# Nanobody mutations against an Xcc1710-like domain

The site on this Xcc1710-like domain-containing protein, from a Pseudomonadota bacterium, mixes acidic and basic side chains with small nonpolar patches. A binder has to cover the nonpolar surface and pair with the charges, although a group that attracts one target residue may repel its neighbor. All structures here are models, and every gain or loss reported is a computational estimate, not a measurement.

Target sequence: MKLHEHIQRHMNLVSRYGPAGIEVNGMNHARPLILAPGFIHADWIAGPEQLTPESLAPLWPLDPRVVLVGATGVAVAGLKSLRSFLATRQVALEVMDLGAACRTYNVLAQEERQVVALLFPS

Starting nanobody (VHH) sequence: QVQLVESGGGLVQSGDSLRLSCTASGRLEVIDFFGWYRQAPGKRRELVADIFRSGRPRYADSVKGRFTISRDNTKDTVYLQMNSLKPEDTAVYYCNALFLSKKYRYWGKGTQVTVSS

Predicted complex (target, then binder):
């Protein structure tokens, strides 16, 4: 069983979040972030208004089942269109504040639910 | 509140089949992840299979090709068809339902599956 524990120790989990950003694996991320258990993409987009089907291209190799959007003030109208697009790929979209997204991501990642989080620190 | 009722467990011989079912009652919202975990004595609870509200299934490697999960959203029921059972499949099988929008997770009481050689 030691091997399983070592494998889980390499899983990306949020250890801290706040005004300064989101901490993963001892590194703080102050810019928009794609976060998955085995993947981090920090050089992504500038803000939630640039969230489009095209901007989600890095997600497809991850085979997600649920995408979490963590941000404050994200425009609902743009998210409705994105939700419909993700639904055609059988992927759920859940939108919540940043802290809730970080906490929910950690739970779903540890349960191996094929989660990807789109996190907007500002 | 949501209650999960499992059925279909039992004692069988190696190579036999069993079909588990689990019905959710109490809530009308769609269950996002519906599925089965198992726990053998002295081991941690592990995923066996779950199925997303879209019908998209996922299986543990140890059961791929032998187990099939399905769900009927009109009956709020999930099924696990377990074929080619092995002694190592012996465990208590727990139904699980997860509602993403509210982070609610519900567990059944479990049903024993015992596979003898």

Numbering runs sequentially along each chain and follows no antibody scheme. Mutations are always in the binder, and each variant is built on and compared with the running best, initially the starting design.

Variant 1. R105Y, in CDR3, ranks lower. The original arginine lies against the target's helical E111 and forms a salt bridge with it. Tyrosine has no charge to maintain that pairing, which may explain the loss, but the variant has no reliable pose in which to check.

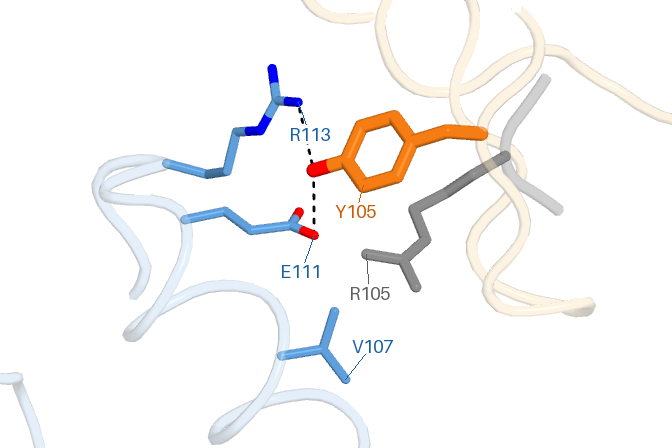
R105Y near target V107, E111 and R113, with the old side chain in gray, the new one in orange and target residues in blue. Each close-up shows one of several predicted models, with close polar atoms joined by dashes; only those that persist from model to model count as bonds in the text.

Variant 2. With K103L in CDR3, predicted affinity is much higher. The lysine touches target T104 but holds its positive charge near target R103. Leucine keeps the T104 contact and adds target V107, so the gain plausibly combines relief of repulsion with better nonpolar packing on the helix. Binder F52 and R56 also gain contact with target R65. This becomes the running best.

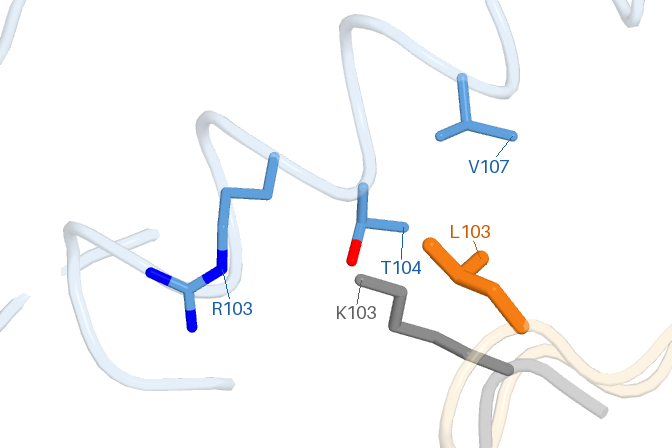
K103L with target R103, T104 and V107.

Variant 3. The calculation strongly disfavors R56G, in CDR2. Arginine forms a salt bridge with target D63, hydrogen-bonds to the target's P64 backbone and rests against its R65 and Q90. Glycine only grazes R65, and binder F33, D50 and F52 lose their contacts with that residue too. The arginine appears to secure this whole edge of the interface.

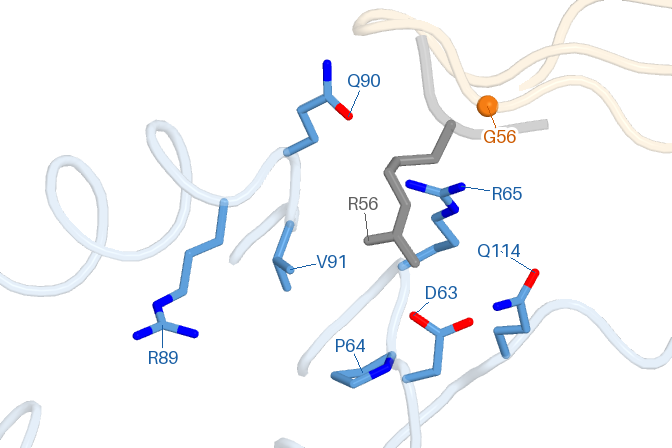
R56G with target residues including D63, P64, R65 and Q90.

Variant 4. L98R, in CDR3, ranks higher. Leucine contacts only target R113, whereas arginine keeps that contact, reaches target L108 and forms a salt bridge with target E111. These additions seem to outweigh the like charge of R113 nearby and the loss of binder L103's packing on the helix. The running best now carries K103L and L98R.

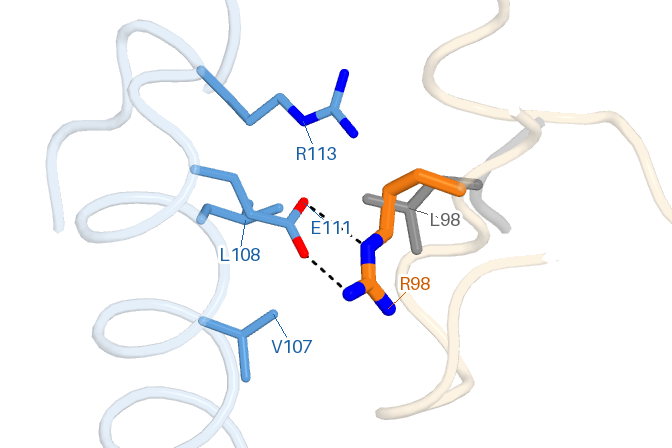
L98R with target V107, L108, E111 and R113.

Variant 5. F33L, in CDR1, makes predicted affinity much lower. The phenylalanine ring lies against target R65, L108 and R113. Leucine holds no consistent contact and the nanobody takes a different pose, suggesting that in this background the ring helps seat the binder.

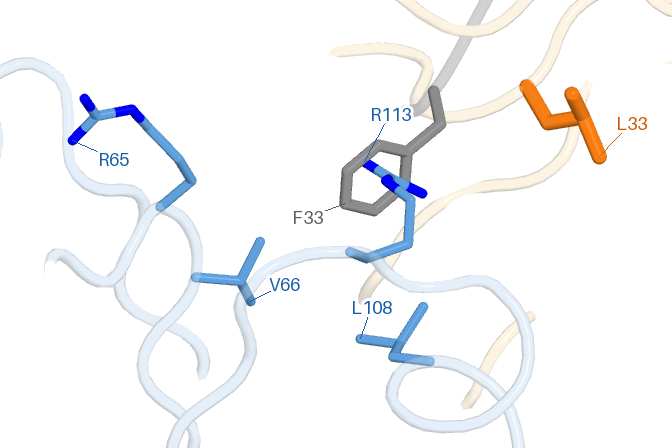
F33L with target R65, V66, L108 and R113.

Variant 6. R56L ranks far lower. Leucine still touches target R65 but gives up arginine's salt bridge to target D63 and its hydrogen bonds. The pose shifts, and binder D50 loses its salt bridge to R65. Nonpolar bulk seems a poor replacement for these polar links.

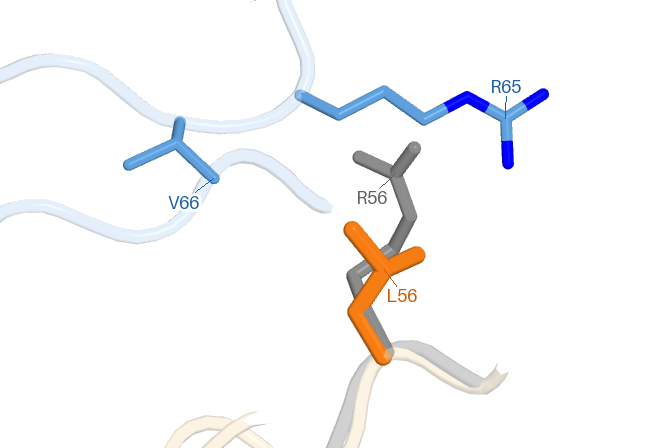
R56L with target R65 and V66, the old binder laid onto the new pose.

Variant 7. F52M in CDR2, with N96I and L100Q in CDR3, is strongly disfavored by the calculation. In the running best, F52 covers target V66 and A92, N96 hydrogen-bonds to target R113, and L100 lies on target E94 and L108. The mutations remove a ring, a hydrogen-bonding amide and a nonpolar side chain at once. No dependable pose emerges, and the loss cannot be assigned among them.

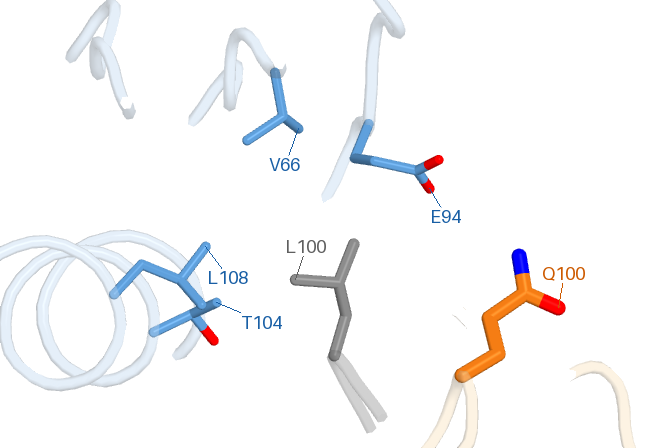
L100Q with target V66, E94, T104 and L108, the variant laid onto the earlier pose.

Variant 8. Predicted affinity is much lower for R53N, in CDR2. Arginine forms a salt bridge with E94 on a target strand, and asparagine is both shorter and neutral. Losing that pair is a likely cause, though the new pose is too uncertain to confirm it.

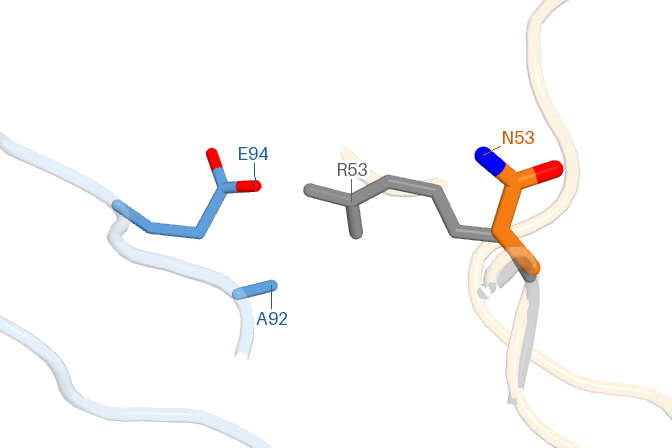
R53N with target A92 and E94, the variant laid onto the earlier pose.

Variant 9. F33Y ranks much lower. It adds only a hydroxyl to the ring that sits among target R65, L108 and R113, yet the model no longer places the binder with confidence. The hydroxyl may lack room or a partner, but no contacts are available to settle this.

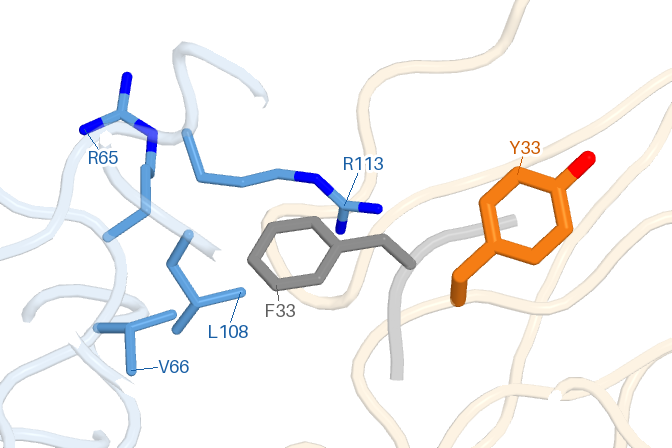
F33Y with target R65, V66, L108 and R113.

Variant 10. D32S and F33L in CDR1, together with S54V in CDR2, are strongly favored by the calculation. Aspartate 32 sits near the like-charged target E94, whereas serine hydrogen-bonds to it. Serine 54 only brushes target Q90, whereas valine packs against target A87 and A92. L33 gives up the ring's packing and keeps just a faint contact with target R113. The pose shifts, bringing binder F52 onto R113 and breaking the salt bridge from binder D50 to target R65.

Since F33L alone ranks far lower on the same background, the gain presumably depends on one or both of the other mutations, whose shares are not separated. All three pass into the running best.

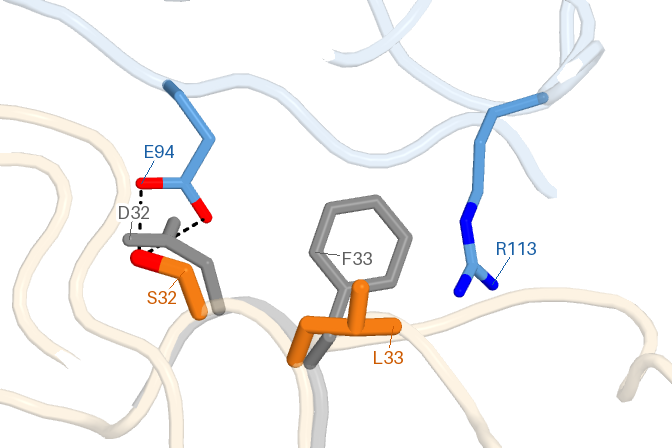
F33L and D32S with target E94 and R113, the old binder laid onto the new pose.

Variant 11. The combination of S32P with D50Y and F52W, the latter two in CDR2, ranks far lower. Proline lacks the hydroxyl that S32 offers target E94, tyrosine cannot reproduce D50's salt bridge to target R113, and tryptophan enlarges the ring lying on target R65, V66, A92 and R113. Any of these could matter, and the pose is unresolved.

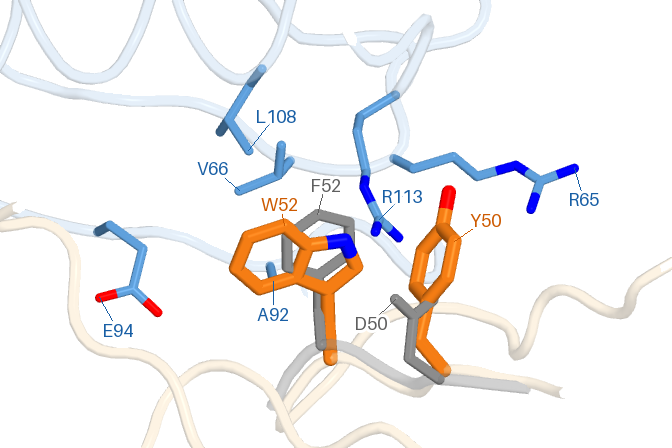
F52W and D50Y with target residues including R65, V66, A92 and R113, the variant laid onto the earlier pose.

Variant 12. S32R gives much lower predicted affinity. Arginine might in principle turn serine's hydrogen bond with target E94 into a salt bridge, but no trustworthy pose results. The long side chain may not fit here, and E94 already pairs with binder R53.

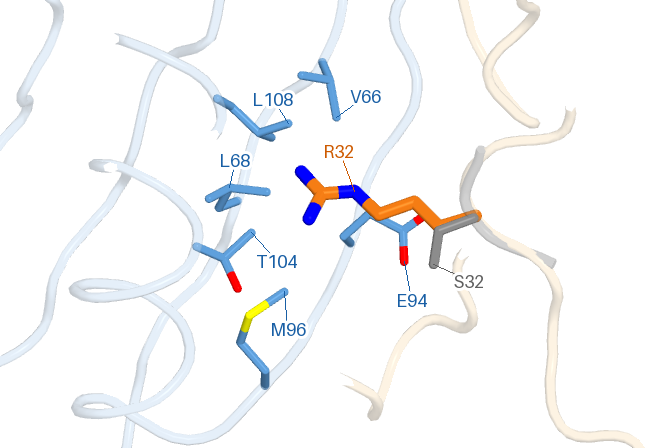
S32R with target residues including E94, M96 and L108, the variant laid onto the earlier pose.

Variant 13. The calculation strongly disfavors F52G, R53S and L100I together. Glycine removes the ring at 52, and serine removes the charge that pairs with target E94. Isoleucine reshapes a side chain that lies against target E94, T104 and L108. With no credible pose and several changes at once, little can be concluded about L100I itself.

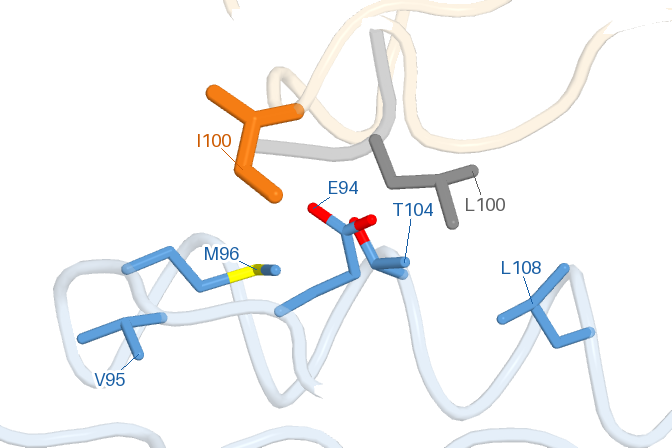
L100I with target residues including E94, T104 and L108, the variant laid onto the earlier pose.

Variant 14. F52L ranks lower. Leucine preserves phenylalanine's contacts with target R65, V66 and A92 but loses target R113. It supplies suitable nonpolar character, apparently without the reach to span the whole patch.

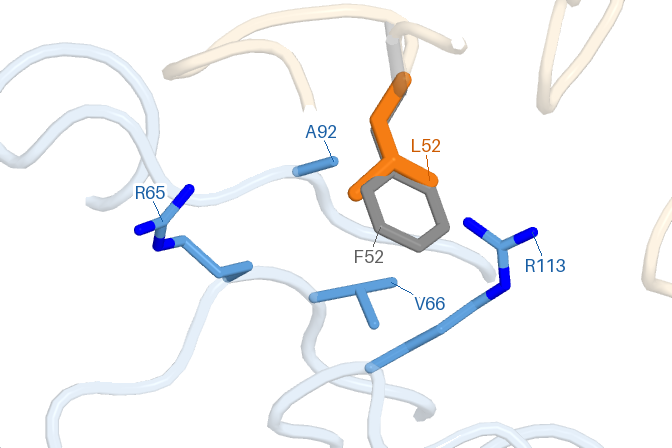
F52L with target R65, V66, A92 and R113.

Variant 15. For F52W alone, predicted affinity is much lower. Tryptophan stays on target V66 and A92 and picks up target L108, but loses both target R65 and R113. Aromatic character is not sufficient, so the size and shape of the ring probably matter.

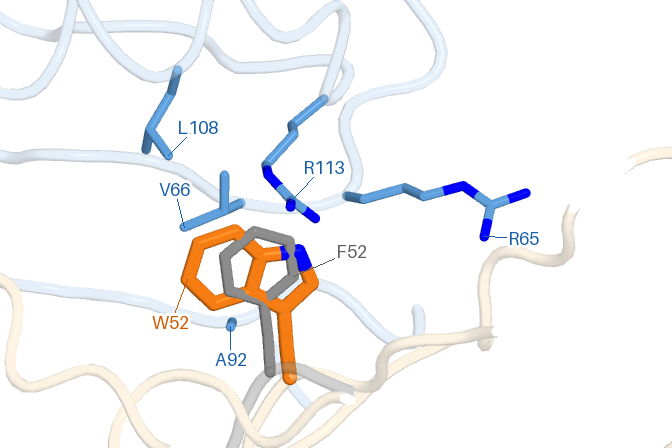
F52W with target R65, V66, A92, L108 and R113.

Variant 16. F52I is strongly disfavored by the calculation. Isoleucine keeps only target V66 and A92, while binder V54 loses target A92 and binder L100 loses target T104. New backbone hydrogen bonds from CDR2 do not make up the difference. Across these single mutations at 52, losing one of the target's two arginines goes with a plain drop, and losing both with a large one.

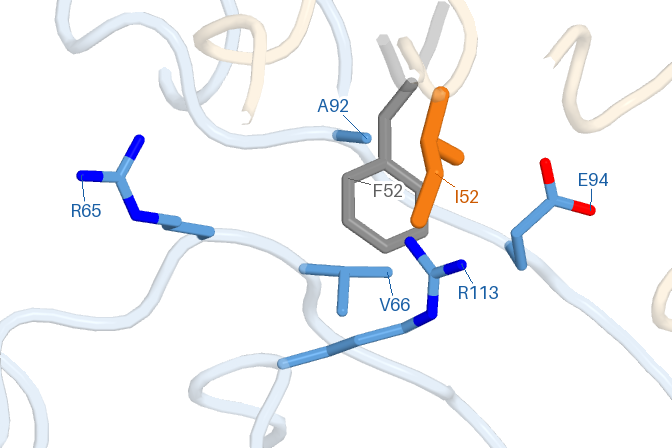
F52I with target R65, V66, A92, E94 and R113.

Variant 17. R56L, now made in the background of variant 10, ranks far lower. Arginine pairs with target D63 and lies along target R65, while leucine contacts target Q90, V91 and A92 instead. Binder F52 also loses target R65 and R113. The salt bridge and the arginine's apparent support of its neighbors seem worth more than relief from the like charge of R65.

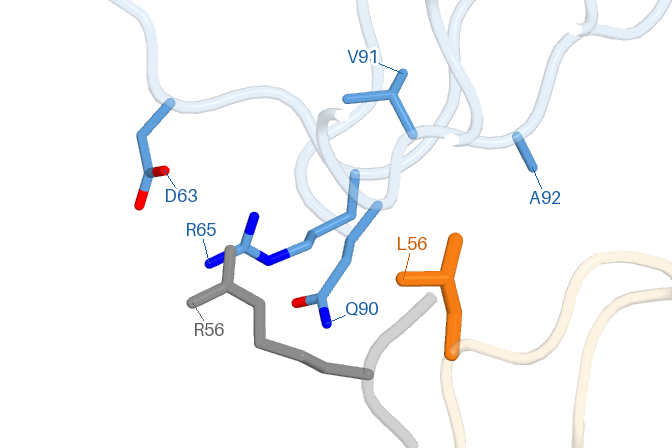
R56L with target D63, R65, Q90, V91 and A92.

The best design overall is variant 10, carrying D32S, F33L, S54V, L98R and K103L. It ranks far higher than the start, and its interface is modelled with confidence.

Final sequence: QVQLVESGGGLVQSGDSLRLSCTASGRLEVISLFGWYRQAPGKRRELVADIFRVGRPRYADSVKGRFTISRDNTKDTVYLQMNSLKPEDTAVYYCNARFLSKLYRYWGKGTQVTVSS

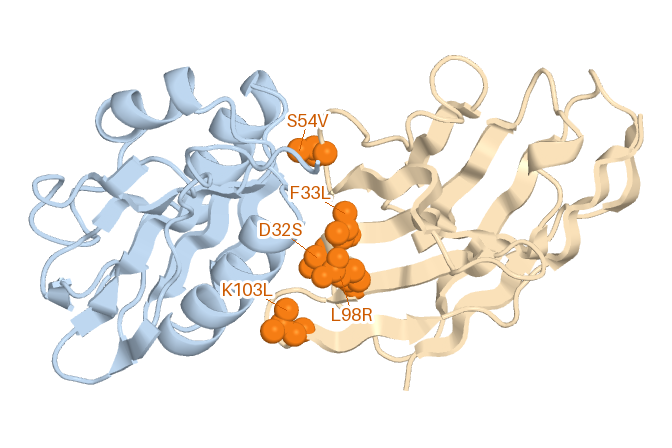
The final complex, with the target in pale blue, the binder in pale orange and side chains that differ from the start as orange spheres.

Against this target, the predictions favor nonpolar packing flanked by well-placed charges. Binder position 52 does best with phenylalanine, which spans target R65, V66, A92 and R113. Leucine at 103 suits the target helix around T104 and V107, and binder L100 covers the adjacent L108. Binder arginines at 53, 56 and 98 pair with target E94, D63 and E111, respectively, and arginine is also preferred to tyrosine at 105. Binder D50 pairs with target R113, though it is never tested alone. A small, neutral hydrogen-bonding residue at 32 and a compact nonpolar one at 54 are favored as part of a set with L33.

The calculations argue against lysine at 103 beside target R103, arginine at 32, tyrosine at 33, leucine at 33 without its accompanying mutations, and reshaping the side chain at 52. They also disfavor giving up the salt bridges at 53 and 56, even though each of those arginines sits near a positive charge on the target.